The target was a bacterial EthD domain-containing protein.

Target sequence: MAEDSAANSQIVLNVLYNEPTDPAAFEAYYAQTHLPLVDKIAGLANAVLIKGLPNPDGSKPAFYRIAQLYFDSAEQMAASMGSPEGQAAVADLANFATGGVTVVAGTTT

Starting nanobody (VHH), numbered sequentially along the chain: QLQLVESGGGLVQAGGSMRLSCAASRNDDFLEMGWHRQAPGKQRELVAKIIVIFTYYADSVKGRFTISRDNTKNTVYLQMNSLKVEDTAVYYCAAALYGAKDPYWGQGTQVTVSS

All structures and outcomes below are computed predictions, and none was measured in an experiment.

## Design 1: Lys49Leu/Phe54Val

The nanobody CDR2 replacements Lys49Leu/Phe54Val were predicted to destabilize the complex severely. Phe54 had rested against target Leu13, Met81 and Val90, whereas Lys49 only grazed target Gln87. The variant could not be placed reliably, but valine was probably too short to reach across that hydrophobic patch. The starting nanobody remained the working design.

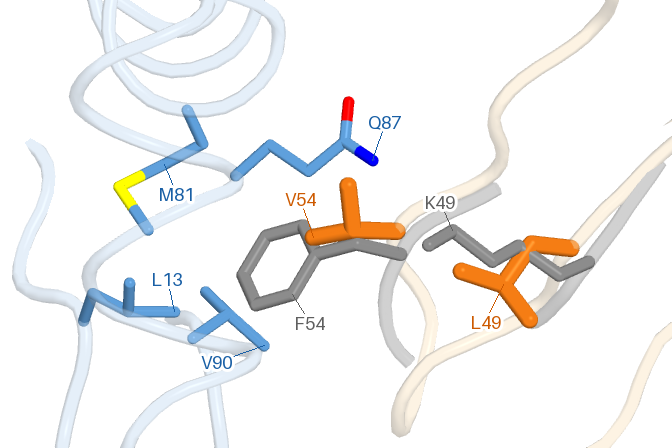
Lys49Leu/Phe54Val laid onto the starting pose, with old side chains in gray, new ones in orange and target Leu13, Met81, Gln87 and Val90 in blue. Each close-up shows one of several predicted models, with close polar atoms joined by dashes; a bond that most other predictions lack is treated as absent in the text.

## Design 2: Val52Met/Phe54Leu/Tyr56Leu

Val52Met/Phe54Leu/Tyr56Leu ranked far worse than the working design and gave no dependable binding mode. Val52 had contacted target Val101 and Val103, while Tyr56 had lain against target Gln87 and hydrogen-bonded to the backbone of target Met81. All the new side chains were hydrophobic, suggesting that CDR2 also needed particular shapes or that hydrogen bond.

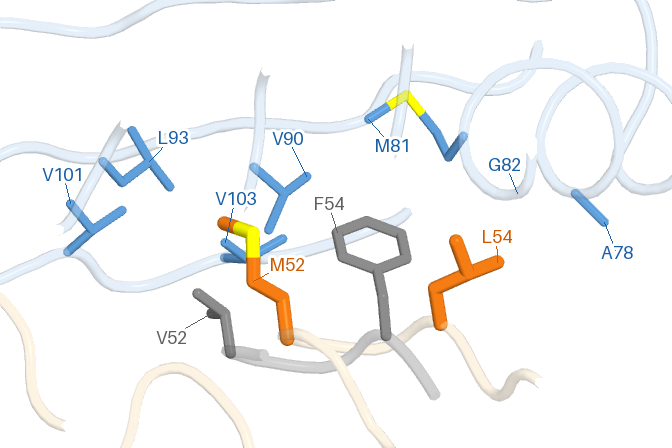
Val52Met/Phe54Leu with target Met81, Val90, Val101 and Val103.

## Design 3: Val52Pro/Ala96Lys

A much weaker binder was expected from Val52Pro/Ala96Lys, and its orientation was uncertain. Proline may have distorted CDR2 where Val52 had met target strand residues Val101 and Val103. Ala96, in CDR3, had made no consistent contact, although a long, charged side chain there could have carried its own cost.

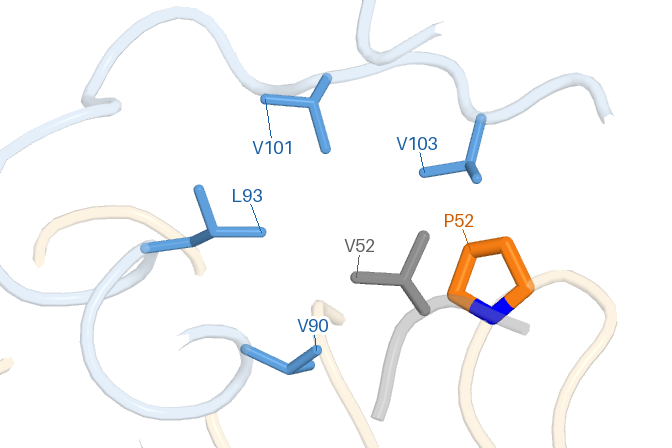
Val52Pro with target Val90, Leu93, Val101 and Val103.

## Design 4: Phe54Trp/Tyr56Leu

Phe54Trp/Tyr56Leu was predicted to be deleterious. Trp54 kept the contacts with target Leu13, Met81 and Val90, and Leu56 still met target Gln87, but the hydrogen bond to Met81 disappeared. Binder Tyr98 gained target Leu93, while binder Val52 lost target Val101. The patch seemed able to house a larger ring, so the missing hydrogen bond was a plausible, though not isolated, cause.

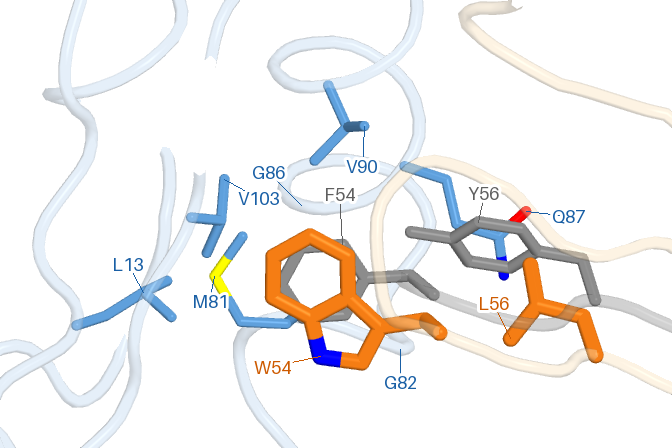
Phe54Trp/Tyr56Leu with target Leu13, Met81, Gln87 and Val90.

## Design 5: Tyr56His/Tyr98Ser/Gly99Thr

With Tyr56His/Tyr98Ser/Gly99Thr, the nanobody ranked far worse and had no reliable placement. In CDR3, Tyr98 had covered target Ala97, Thr98, Gly100 and Val101, and Gly99 had formed a backbone-to-backbone hydrogen bond with target Ala94. Threonine may have disfavored a conformation open to glycine, and the shorter His56 may have failed to reach target Met81.

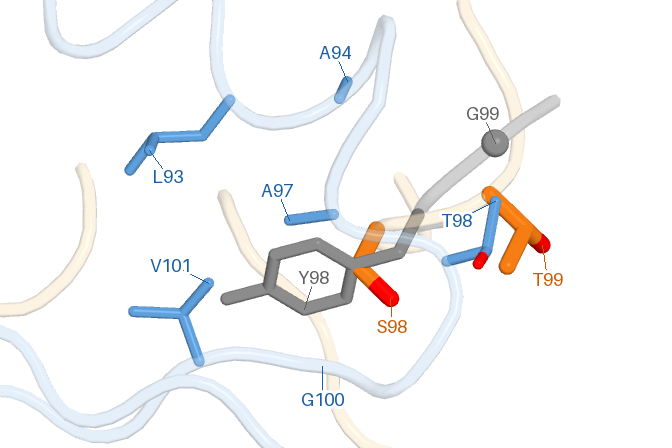
Tyr98Ser/Gly99Thr with target Ala94, Ala97, Thr98, Gly100 and Val101.

## Design 6: Ala96Leu/Tyr98Ser

Ala96Leu/Tyr98Ser was predicted to stabilize the complex and became the working design. Leu96 made a marginal new contact with target Ala94. Ser98 only brushed the target loop that tyrosine had covered, and binder Val52 lost target Val101, so the contacts did not explain the gain. The result did suggest that Ser98 alone had not caused the drop in design 5.

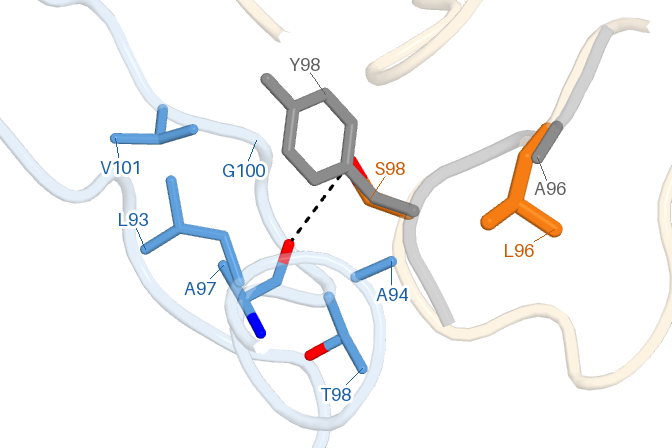
Ala96Leu/Tyr98Ser with target Ala94, Ala97, Thr98 and Gly100.

## Design 7: Asp29Gln/Ile51Val/Ser98Tyr

Against the new working design, Asp29Gln/Ile51Val/Ser98Tyr ranked far worse, with no trustworthy pose. Asp29, in CDR1, had scarcely reached target Gly100, whereas Ile51 had sat against target helix residues Val90 and Ala91. Because Tyr98 had been accommodated in the starting complex, shortening Ile51 was a reasonable suspect, although tyrosine might also have fitted poorly alongside Leu96.

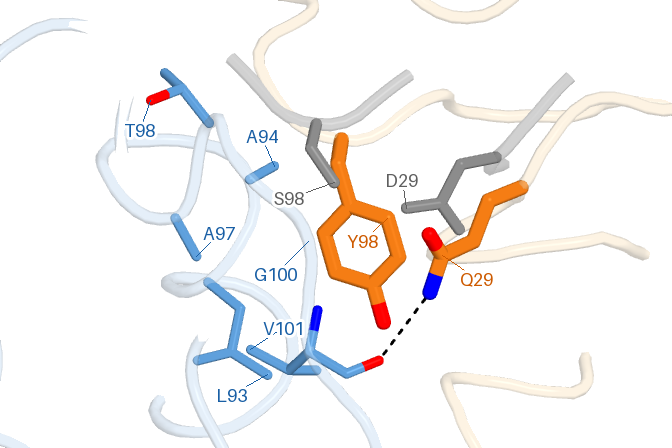
Asp29Gln/Ser98Tyr with target Ala97, Thr98, Gly100 and Val101.

## Design 8: Leu31Arg/Ser98Ile

Leu31Arg/Ser98Ile was predicted to be strongly deleterious, and its contacts could not be assigned. Leu31, in CDR1, had leaned on target Leu93 and Ala94, nonpolar residues that offer little to a charged arginine. Isoleucine also added branched bulk where Ser98 had lightly touched the target loop. Either change could have been responsible.

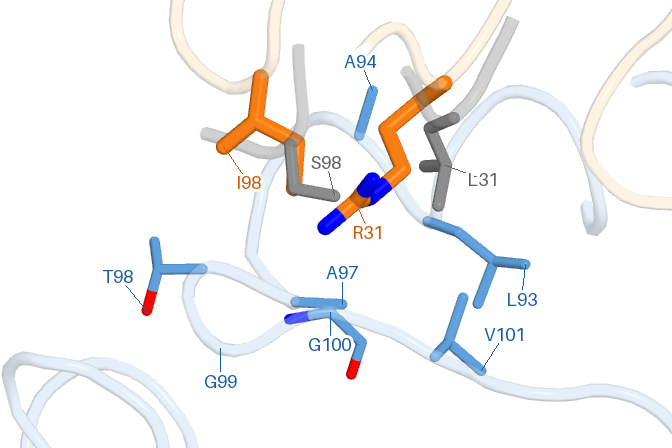
Leu31Arg/Ser98Ile with target Leu93, Ala94, Ala97 and Gly100.

## Design 9: Val52Leu/Leu96Arg

The Val52Leu/Leu96Arg variant was expected to be a much weaker binder. Yet Leu52 reached target Val101 as well as Val103, and Arg96 settled against target Ala94, which leucine had only grazed. These fuller contacts did not account for the loss. Partial burial of the arginine charge or crowding by the longer Leu52 may have outweighed them.

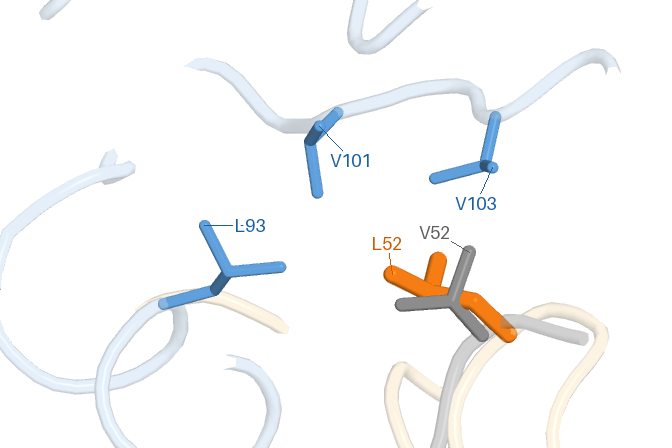
Val52Leu with target Leu93, Val101 and Val103.

## Design 10: Tyr56Thr/Leu96Phe

A large destabilization of the complex was predicted for Tyr56Thr/Leu96Phe, which had no well-defined binding mode. Threonine retains a hydroxyl but was probably too short to reproduce the contacts of Tyr56 with target Met81 and Gln87. A rigid ring at binder position 96, near target Ala94, may have added strain.

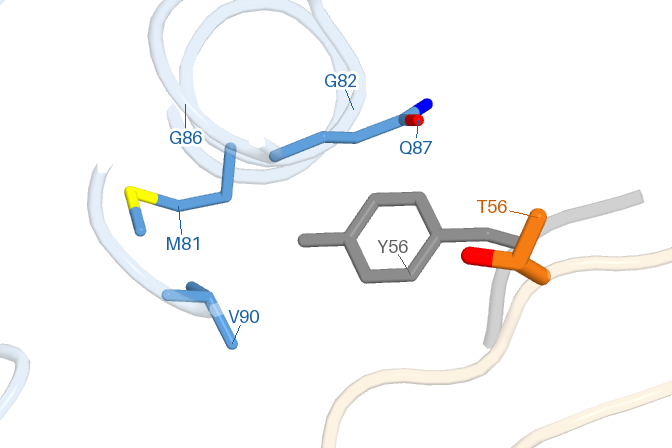
Tyr56Thr with target Met81, Gly82, Gln87 and Val90.

## Design 11: Ile53Val/Ser98Thr

Ile53Val/Ser98Thr ranked better, and both replacements entered the working design. Val53 preserved the contact of isoleucine with target Val103, which binder Phe54 now reached too. Thr98 exchanged the glancing loop contacts of serine for firmer packing against target Gly100. The smaller Val53 may have let CDR2 sit closer to the target strand, but the two contributions were not separated.

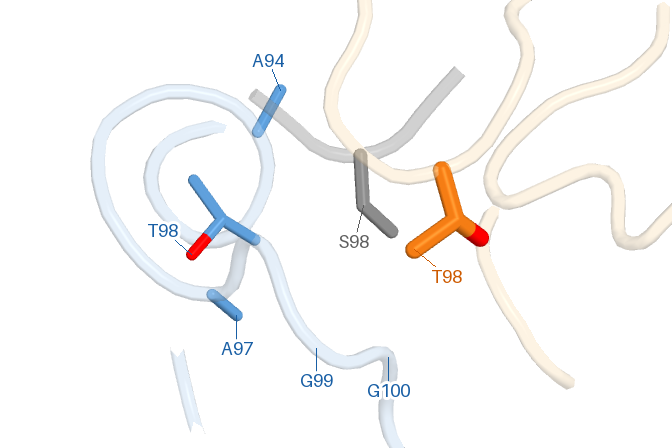
Ser98Thr with target Ala97, Thr98, Gly99 and Gly100.

## Design 12: Val52Ala/Thr98Trp/Asp102Pro

Val52Ala/Thr98Trp/Asp102Pro was predicted to be highly deleterious and could not be positioned with confidence. Alanine shortened a side chain that had met target Val103, and tryptophan greatly enlarged the one beside target Gly100. Binder Asp102 had made no lasting contact, but proline there could have reshaped CDR3. No single replacement could be blamed.

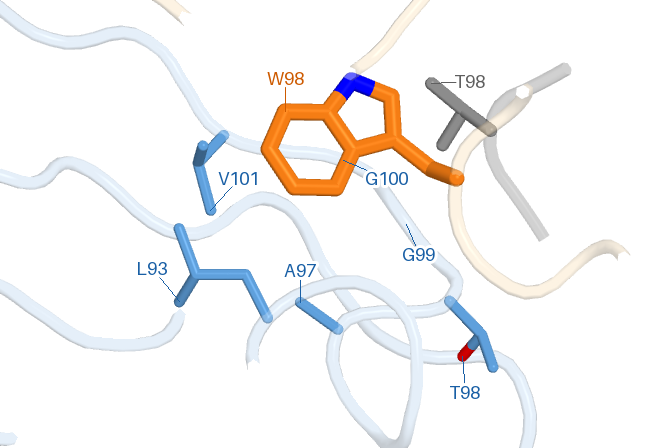
Thr98Trp with target Leu93, Ala97, Gly100 and Val101.

## Design 13: Val53Ile/Thr98Phe

Val53Ile/Thr98Phe ranked far worse. Phe98 kept target Gly100 and added Val101, and binder Leu31 gained target Leu93. In CDR2, however, Phe54 lost target Val103 and Tyr56 lost a contact with target Val90. The Phe54 contact had thus appeared with Val53 and vanished with Ile53, consistent with a preference for valine, although position 98 changed both times.

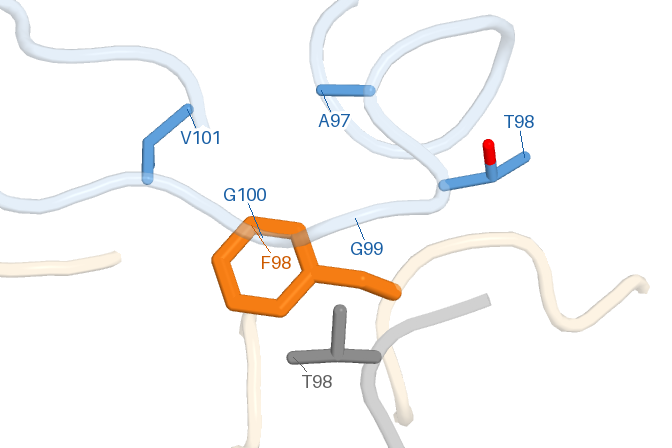
Thr98Phe with target Ala97, Gly100 and Val101.

## Design 14: Phe54Arg/Leu96Asn

Phe54Arg/Leu96Asn was expected to give a far weaker binder, and no reliable pose emerged. Phe54 had been surrounded by target Leu13, Met81, Val90 and Val103, none of whose side chains could offset a buried charge. That mismatch probably mattered more than placing asparagine at the light contact with target Ala94.

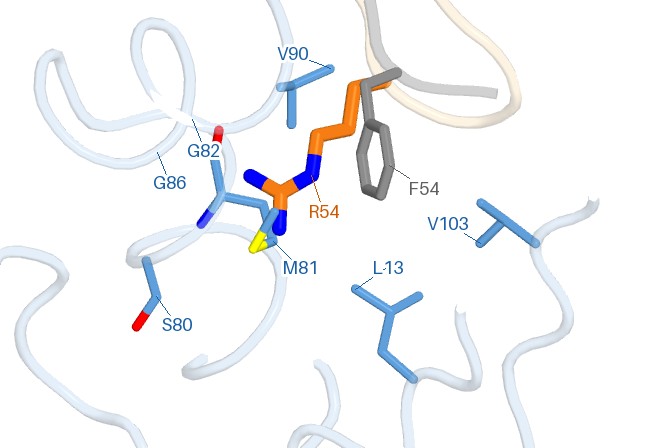
Phe54Arg laid onto the working design's pose, with target Leu13, Met81, Val90 and Val103.

## Design 15: Ile51Val/Val52Ile

The exchange Ile51Val/Val52Ile was predicted to destabilize the complex greatly, leaving its geometry unresolved. Ile51 had faced target Val90 and Ala91, and Val52 had faced target Val103. Since the overall composition was unchanged, the outcome implied that side-chain size mattered at one or both positions. Ile51Val had also been part of the unfavorable design 7.

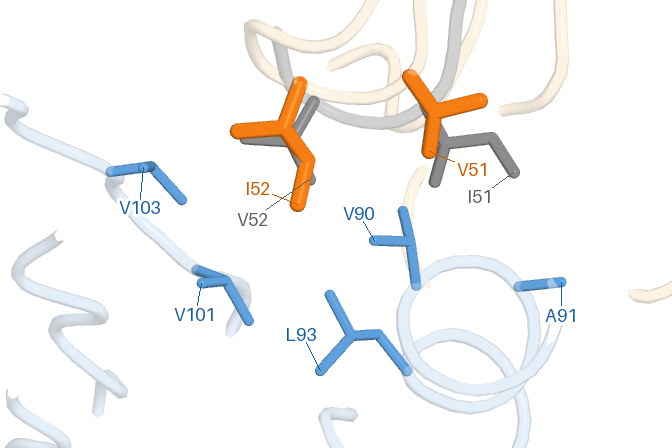
Ile51Val/Val52Ile with target Val90, Ala91, Val101 and Val103.

## Design 16: Leu31Ala/Thr98Trp/Ala100Ile

Leu31Ala/Thr98Trp/Ala100Ile was predicted to be beneficial and was carried forward as the working design. Where Thr98 had met only target Gly100, Trp98 spanned target Leu93, Ala94, Ala97, Gly100 and Val101. Ala31 kept just a trace of the leucine contact with Ala94, and binder position 100 still made no steady contact.

The smaller Ala31 may have freed room for the indole ring. Tryptophan had fared badly in design 12, which retained Leu31 but also carried two other replacements, so this coupling remained an inference.

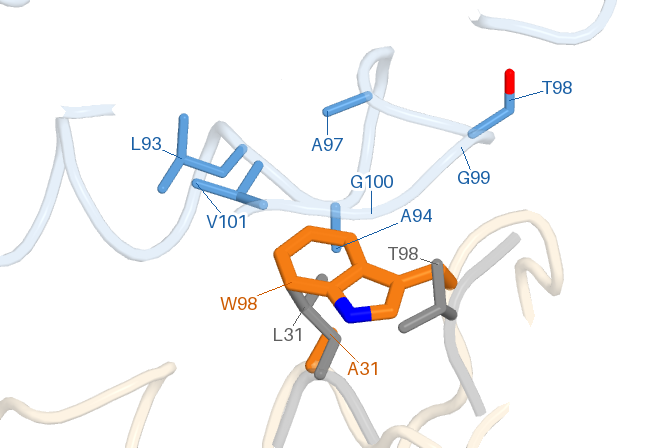
Leu31Ala/Thr98Trp with target Leu93, Ala94, Ala97, Gly100 and Val101.

## Design 17: Ile51Leu/Tyr56Thr

Ile51Leu/Tyr56Thr ranked far worse than the working design and lacked a dependable pose. Leucine moved the branch point of the side chain that had fitted against target Val90 and Ala91. As in design 10, threonine probably could not replace the hydrogen bond from Tyr56 to target Met81 or its packing against target Gln87.

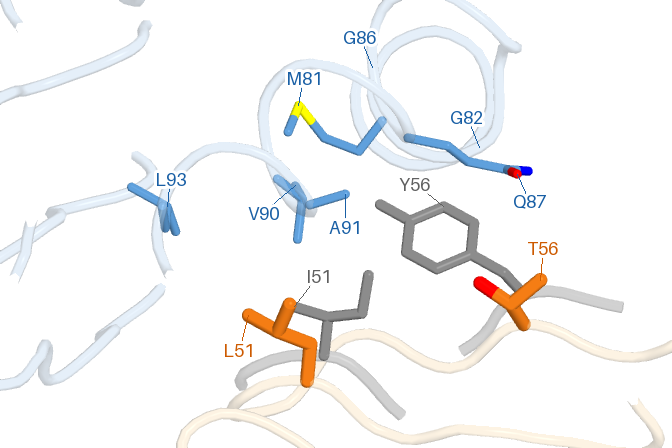
Ile51Leu/Tyr56Thr with target Met81, Gln87, Val90 and Ala91.

## Overall ranking and target preferences

Design 16 was the best of the series: QLQLVESGGGLVQAGGSMRLSCAASRNDDFAEMGWHRQAPGKQRELVAKIIVVFTYYADSVKGRFTISRDNTKNTVYLQMNSLKVEDTAVYYCAALLWGIKDPYWGQGTQVTVSS

It differed from the starting nanobody by Leu31Ala/Ile53Val/Ala96Leu/Tyr98Trp/Ala100Ile and ranked far better, with a confidently predicted interface.

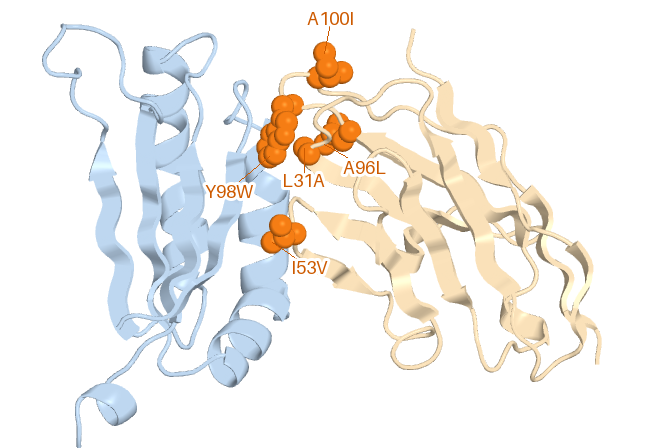
The final complex, with the target in pale blue, the nanobody in pale orange and side chains that differ from the start as orange spheres.

The predictions favored a closely fitted, largely hydrophobic CDR2. On the target's helical surface, binder Ile51 met Val90 and Ala91, while binder Tyr56 lay against Gln87 and hydrogen-bonded to the Met81 backbone. Valines at binder positions 52 and 53 suited target Val103, and the aromatic Phe54 bridged target Leu13, Met81, Val90 and Val103.

In CDR3, they favored a broad tryptophan ring at position 98 across target Leu93, Ala94, Ala97, Gly100 and Val101, accompanied by a small residue at CDR1 position 31. Binder Leu96 and Ile100 arrived in beneficial combinations, but their own contributions were unclear.

Because replacements were always combined, the features to avoid were inferred from groups. The predictions disfavored designs that removed the ring at binder position 54, replaced Ile51, Val52, Tyr56 or Gly99, introduced proline at 52 or 102, or placed a positive charge at 31, 54 or 96, beside this mostly nonpolar site.